The binder covered a patch of strands and loops on its target, a secreted protein. Aromatic side chains and a methionine lay across this surface, with charged residues and the end of the chain around them.

Target sequence: MRKIAKASLVALSAGVLALTQVGSAQAAPYWNKTVKCRQKDWDGRNIPTRTGNSELGWNHFSGRHNIRTCRIVNAPLNGKPDKNDGRGGLEYWGYAFDGKHRTVQIVVKAQVTRRTQDKRYDAGKGRMIGVITAFCKGMTKCPNWMNQSTATFMP

Starting design, a 91-residue minibinder: MEEELEELSPKAKAEALELSIEDIDASTNDPEEIVERMFELMRYFQKVKDLLRKLQEGKAPEEVVEEVFELMNKALSLYMELKEKLEKLLQ

Structure prediction before any mutation:
Amino acid sequence: MRKIAKASLVALSAGVLALTQVGSAQAAPYWNKTVKCRQKDWDGRNIPTRTGNSELGWNHFSGRHNIRTCRIVNAPLNGKPDKNDGRGGLEYWGYAFDGKHRTVQIVVKAQVTRRTQDKRYDAGKGRMIGVITAFCKGMTKCPNWMNQSTATFMP
Amino acid sequence: MEEELEELSPKAKAEALELSIEDIDASTNDPEEIVERMFELMRYFQKVKDLLRKLQEGKAPEEVVEEVFELMNKALSLYMELKEKLEKLLQ
């Protein structure tokens, strides 16, 4: 055990922890908890997509991936989770088609716990974080036809 | 039934699914049969989706994955045909 100075290491550790705690308490990131979309999955979870911010929710993925309708997000959620990380992170797959274009797989990732796994975000008592992100597999932007009313979806 | 499918190799499962979709008759014009076939295709679609998930988890050869994805496209095509037919009959 390398202890250069026990008092110095303790003081530095306590000082760093005290400064870190104060900074963290004042630096909690803002996010908009307003529900933009909502979908009940087949296990009975009522999963929200919140407006969010640049890190999670609608504002995180909609512009980035060209998703402009709740139908794209809700379709995968209208089924059972396809992956479960055991820490409240669930992944749902859905499929978009219109009879003219190649079928596109949609991936939705949700956190169905009160807080994100890194504890940076808190939805509040009795609520879940909801959808973190949504995207079309294998492409940066979902094709425009998926945003049109003629698109059909399967969970 | 589902246990029997899960015991088969991925290629054998794909072949079984290819055969079973041929039994789904999309030519009917009876609204009740159309609805029944649409539900049958939804169930079929879920079996194909489950196989795709397992193939991806097992890192199966891309040719097998594409073969199964084409079964998904066949099911979706039949579903759309029936949906359009039903909408016309109910207008």

Nothing was assayed; all structures and effects on binding were predicted by a model.

The binder's helix 3 lay against target D82, W93, Y95, M154 and P155, and its helix 4 against Y95, F97, R102, T103, T152 and M154. Each step mutated the working design, meaning the best so far, and was compared with it.

## Step 1: R53→Y

In terms of predicted binding, R53→Y was a step backward. Tyrosine rested against target D82 and W93, as arginine had on helix 3. Elsewhere, binder Q46 lost its hydrogen bond to target P155, while binder E70 paired with target R102. Removing a positive charge beside acidic D82 may have been the cost. R53 stayed.

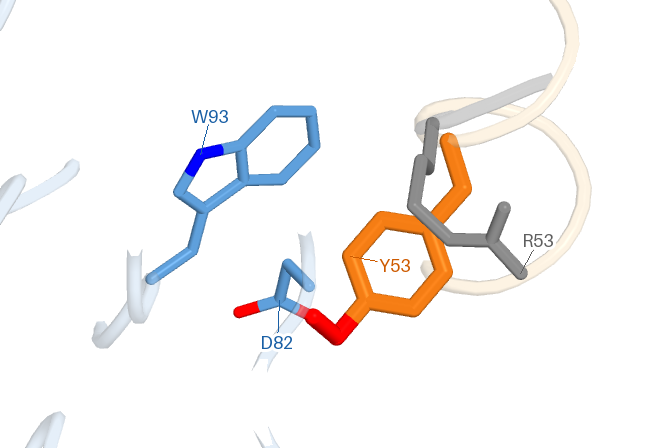
R53→Y beside target D82 and W93, with the old side chain gray, the new one orange and target residues blue. Here and below, any dashes link polar atoms that lie close in one sampled model; the text counts only contacts that most of the models share.

## Step 2: K49→L

For binding to the target, K49→L was predicted to be very harmful. This helix 3 lysine had formed a salt bridge with target D82, hydrogen-bonded to the backbones of W93 and P155, and lain against W93, Y95 and P155. With leucine, the binder could not be placed reliably. Leucine lacks the charged, hydrogen-donating tip, which probably anchored the helix. K49 stayed.

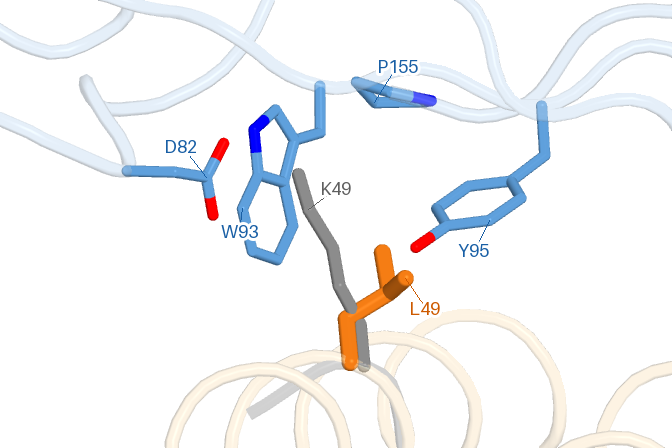
K49→L, laid onto the earlier design's pose, with target D82, W93, Y95 and P155.

## Step 3: F69→L

The F69→L mutation compromised predicted affinity and was dropped. On helix 4, phenylalanine had leaned on target R102 and T103, whereas leucine made no lasting contact. Binder N73 also lost its hydrogen bond to T103, and new helix 3 contacts with target D82 and P155 did not compensate. Leucine was perhaps too small to reach the loop.

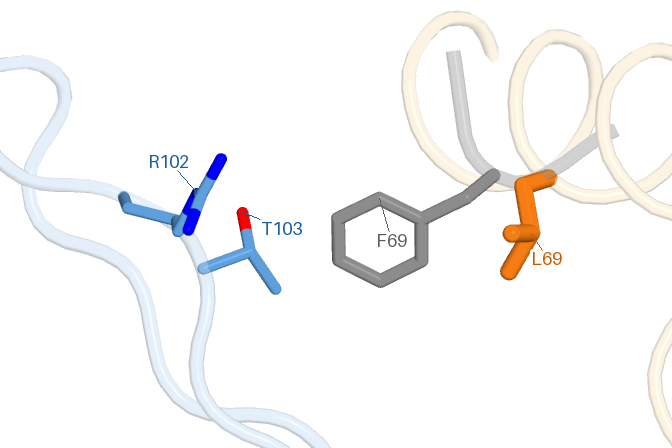
F69→L with target R102 and T103.

## Step 4: F69→M

In modelled binding, F69→M fell behind the working design. Methionine, though long and flexible, also failed to hold target R102 and T103. This suggested that the loop needed a broad, flat ring more than a merely hydrophobic partner. F69 stayed.

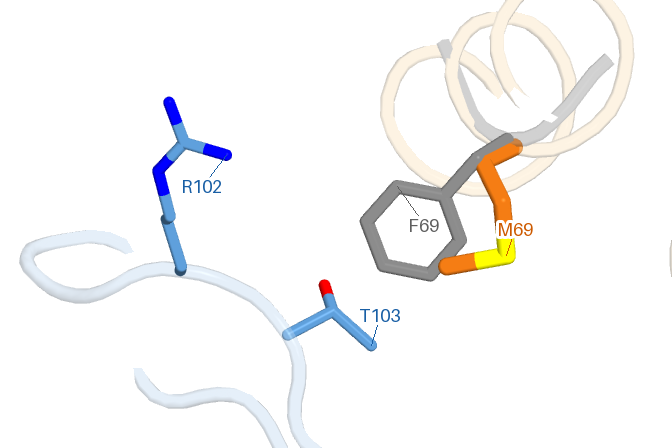
F69→M with target R102 and T103.

## Step 5: L52→A

L52→A was computed to harm binding and was discarded. This helix 3 leucine had only grazed target Y95, and alanine lost even that. Binder M42 and R43 picked up target W42, but binder F69 and N73 lost their contacts with T103. A shorter side chain may have let the helices settle differently.

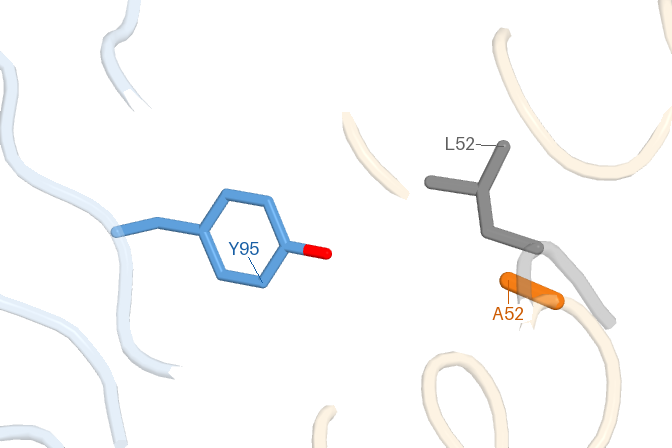
L52→A with target Y95.

## Step 6: F45→Y

The F45→Y mutation boosted predicted affinity and entered the working design. Tyrosine preserved this helix 3 ring's packing against target Y95 and M154, and added a hydrogen bond to the P155 backbone. The hydroxyl plausibly supplied a polar anchor without sacrificing the aromatic fit.

Binder M42 slipped off target M154, but helix 4 gained contacts: F69 reached target Y95, E70 formed a salt bridge with R102, and N73 bonded to the T103 backbone.

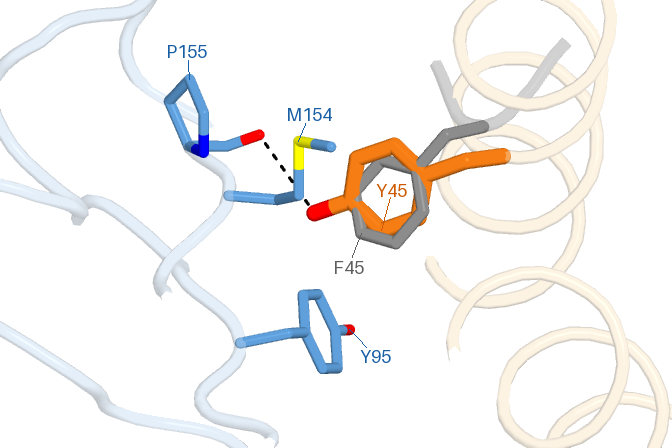
F45→Y with target Y95, M154 and P155.

## Step 7: F69→I

In terms of predicted binding, F69→I was a large step backward. Isoleucine kept none of the ring's contacts with target Y95, R102 and T103. The newly gained bonds from binder E70 and N73 disappeared too. As with leucine and methionine, an aliphatic side chain apparently could not replace the ring, so F69 remained.

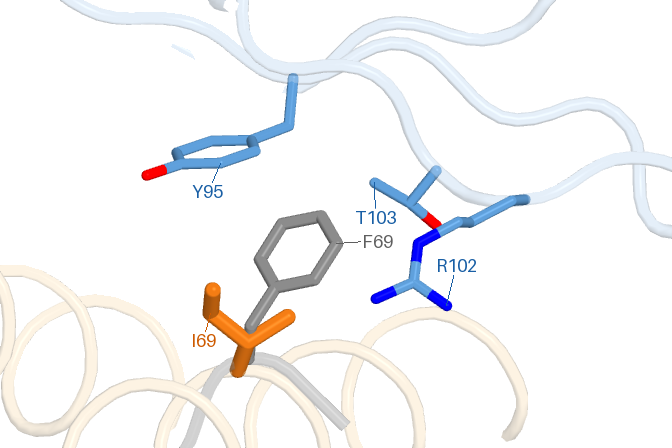
F69→I with target Y95, R102 and T103.

## Step 8: Y45→R + N73→P

Y45→R + N73→P was predicted to be very harmful to binding, and neither mutation was kept. Arginine still bonded to the target P155 backbone but gave up Y95 and M154. Proline lost asparagine's hydrogen bonds to target T103 and, lacking a backbone NH, may have distorted helix 4. Binder K49, R53 and F69 also shed contacts. The blame could not be divided between the mutations.

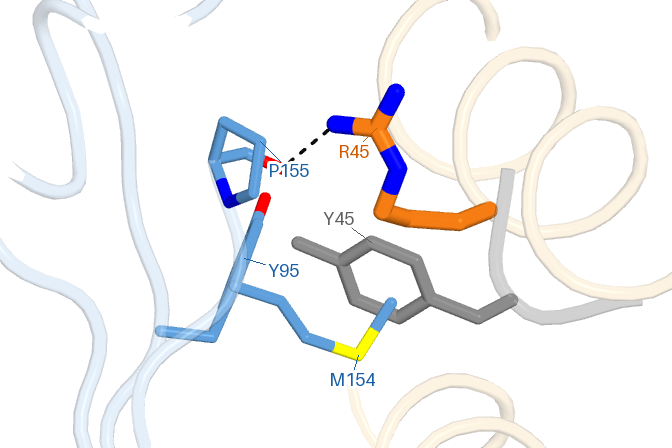
Y45→R with target Y95, M154 and P155.

## Step 9: M80→H

The M80→H mutation raised predicted affinity and was carried forward. In the working design, this helix 4 methionine had lain against target F97, D98 and G99. Histidine did the same and also hydrogen-bonded to the D98 backbone. A ring with polar nitrogens seemed to suit a spot where an aromatic side chain met exposed loop backbone.

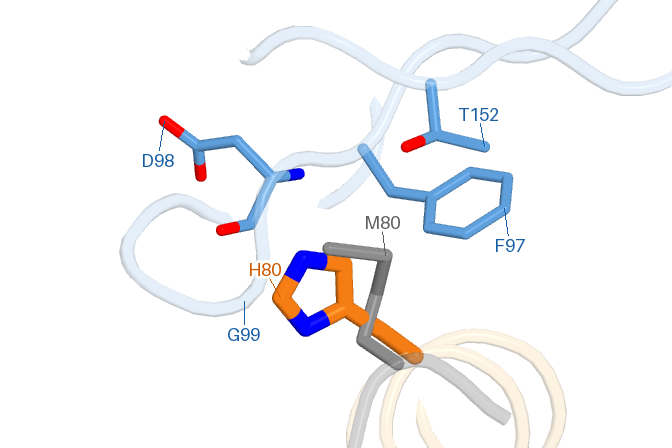
M80→H with target F97, D98, G99 and T152.

## Step 10: V48→A

In modelled binding, V48→A was a major setback and was dropped. Neither residue at this helix 3 position held the target. Binder Q56 lost its hydrogen bond to target K137, while M42 and K49 gained packing against M154 and P155, respectively. These shifts hardly explained so large a loss; valine may have braced the binder's own fold.

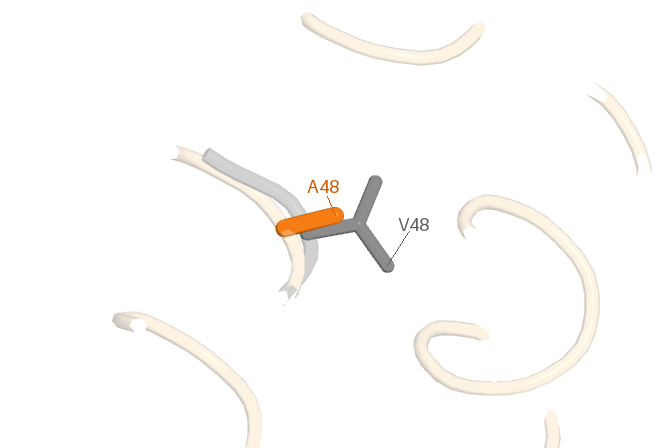
V48→A, with no target residue close enough to draw.

## Step 11: E67→Q

For predicted binding, E67→Q was inconsequential and was not adopted. Neither side chain at this helix 4 position engaged the target, so the lost charge probably had no partner there.

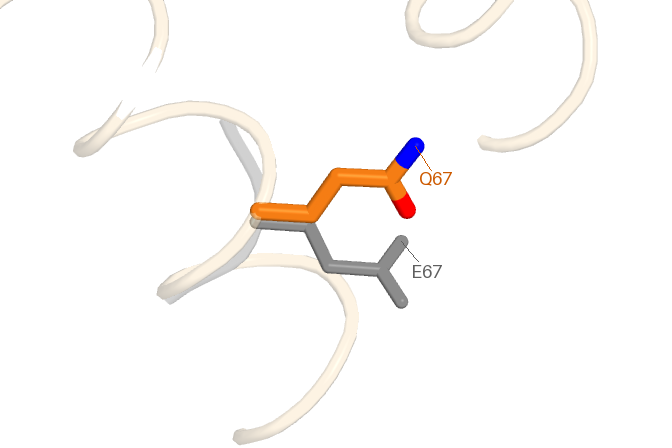
E67→Q, with no target residue close enough to draw.

## Step 12: Q56→D + L78→K

The Q56→D + L78→K pair boosted predicted affinity, and both joined the working design. On helix 3, glutamine had hydrogen-bonded to target K137. Aspartate instead formed a salt bridge with K83 and rested against W93. Position 78, on helix 4, made no stable target contact before or after. The new charge pairing was a plausible cause, but neither mutation was tried alone.

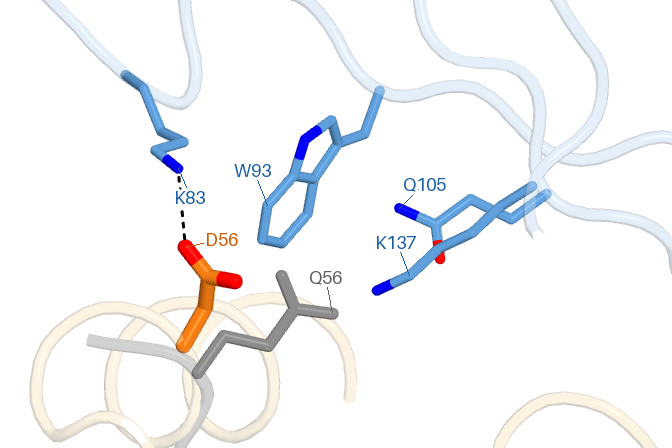
Q56→D with target K83, W93, Q105 and K137.

## Step 13: V48→A + V64→L

In terms of predicted binding, V48→A + V64→L lost ground, and both were discarded. Neither position 48 nor position 64, on helix 4, engaged the target before or after, and binder L52 actually gained packing against W93. Contacts therefore did not explain the loss. It echoed the earlier V48→A result, but the changed working design left the role of V64→L unclear.

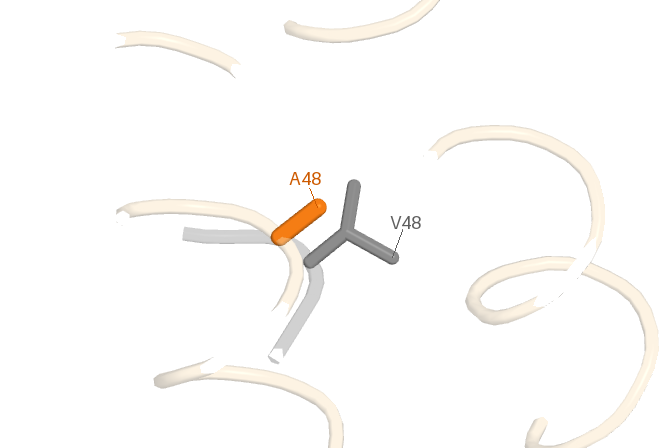
V48→A, with no target residue near enough to be shown.

## Step 14: L52→Q + S77→T

L52→Q + S77→T was computed to make little difference to binding and was not kept. Leucine had brushed target W93 and Y95; glutamine packed against Y95 and hydrogen-bonded to it. Position 77, on helix 4, stayed out of contact, while binder L76 reached Y95. The new bond may only have repaid the cost of stripping water from a polar group.

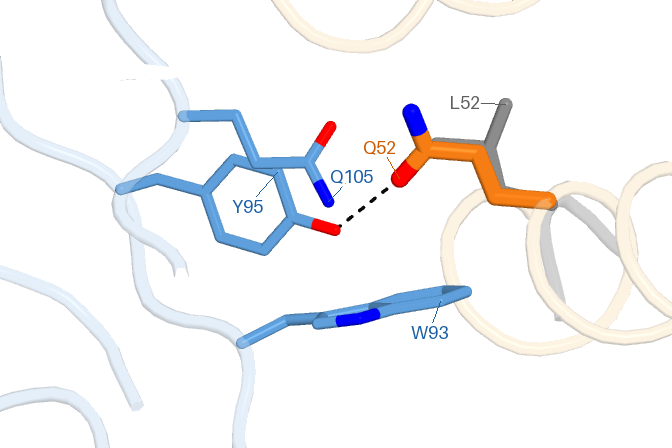
L52→Q with target W93, Y95 and Q105.

## Step 15: E70→D

The E70→D mutation spared predicted affinity. Both acids formed a salt bridge from helix 4 to target R102, whose long side chain could presumably accommodate the shorter partner. With nothing gained, E70 stayed.

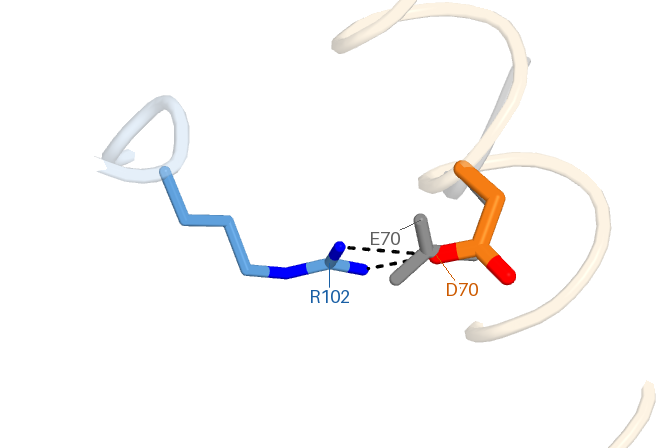
E70→D with target R102.

## Step 16: Y79→I

In modelled binding, Y79→I was neither a gain nor a loss. Isoleucine gave up this helix 4 tyrosine's packing against target F97 and M154, while binder L76 gained contact with T103. The ring may have been dispensable because L76 covered the same hydrophobic patch. Y79 remained.

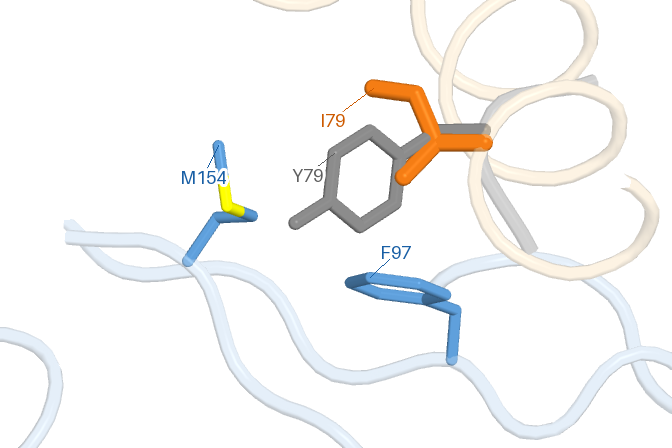
Y79→I with target F97 and M154.

## Step 17: K74→M + K83→M

For predicted binding, K74→M + K83→M mattered little and was not adopted. On helix 4, binder position 74 stayed clear of the target, and position 83 only skimmed T152 with either side chain. The methionines apparently found little surface to bury.

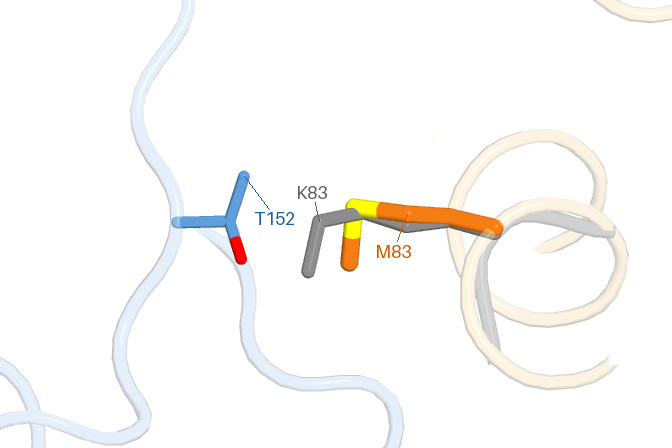
Binder K83→M with target T152.

## What this target wants

The best design came from step 12 and carried F45→Y + Q56→D + L78→K + M80→H. It was predicted to bind far better than the start, with a confidently modelled interface.

Final design: MEEELEELSPKAKAEALELSIEDIDASTNDPEEIVERMFELMRYYQKVKDLLRKLDEGKAPEEVVEEVFELMNKALSKYHELKEKLEKLLQ

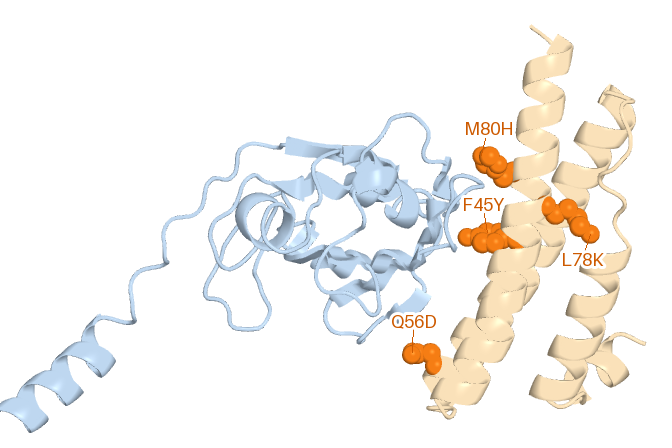
The final complex, with the target pale blue, the binder pale orange and side chains that differ from the start as orange spheres.

The predictions favored hydrophobic cover for target Y95, F97 and M154, supplied by binder M42, Y45, F69, M72, L76 and Y79. Position 69 needed its aromatic ring, whereas 79 tolerated isoleucine. At positions 45 and 80, tyrosine and histidine did better than the nonpolar originals, combining packing with hydrogen bonds to target backbone. Binder N73 added hydrogen bonds to target T103.

Around this patch, the predictions favored complementary charges: lysine at 49 and arginine at 53 facing target D82, either acid at 70 facing R102, and probably aspartate at 56 facing K83. They argued against leucine at 49, tyrosine at 53, aliphatic residues at 69, and arginine at 45 combined with proline at 73. They also disfavored trimming V48 or L52 to alanine, although these residues had little or no contact with the target.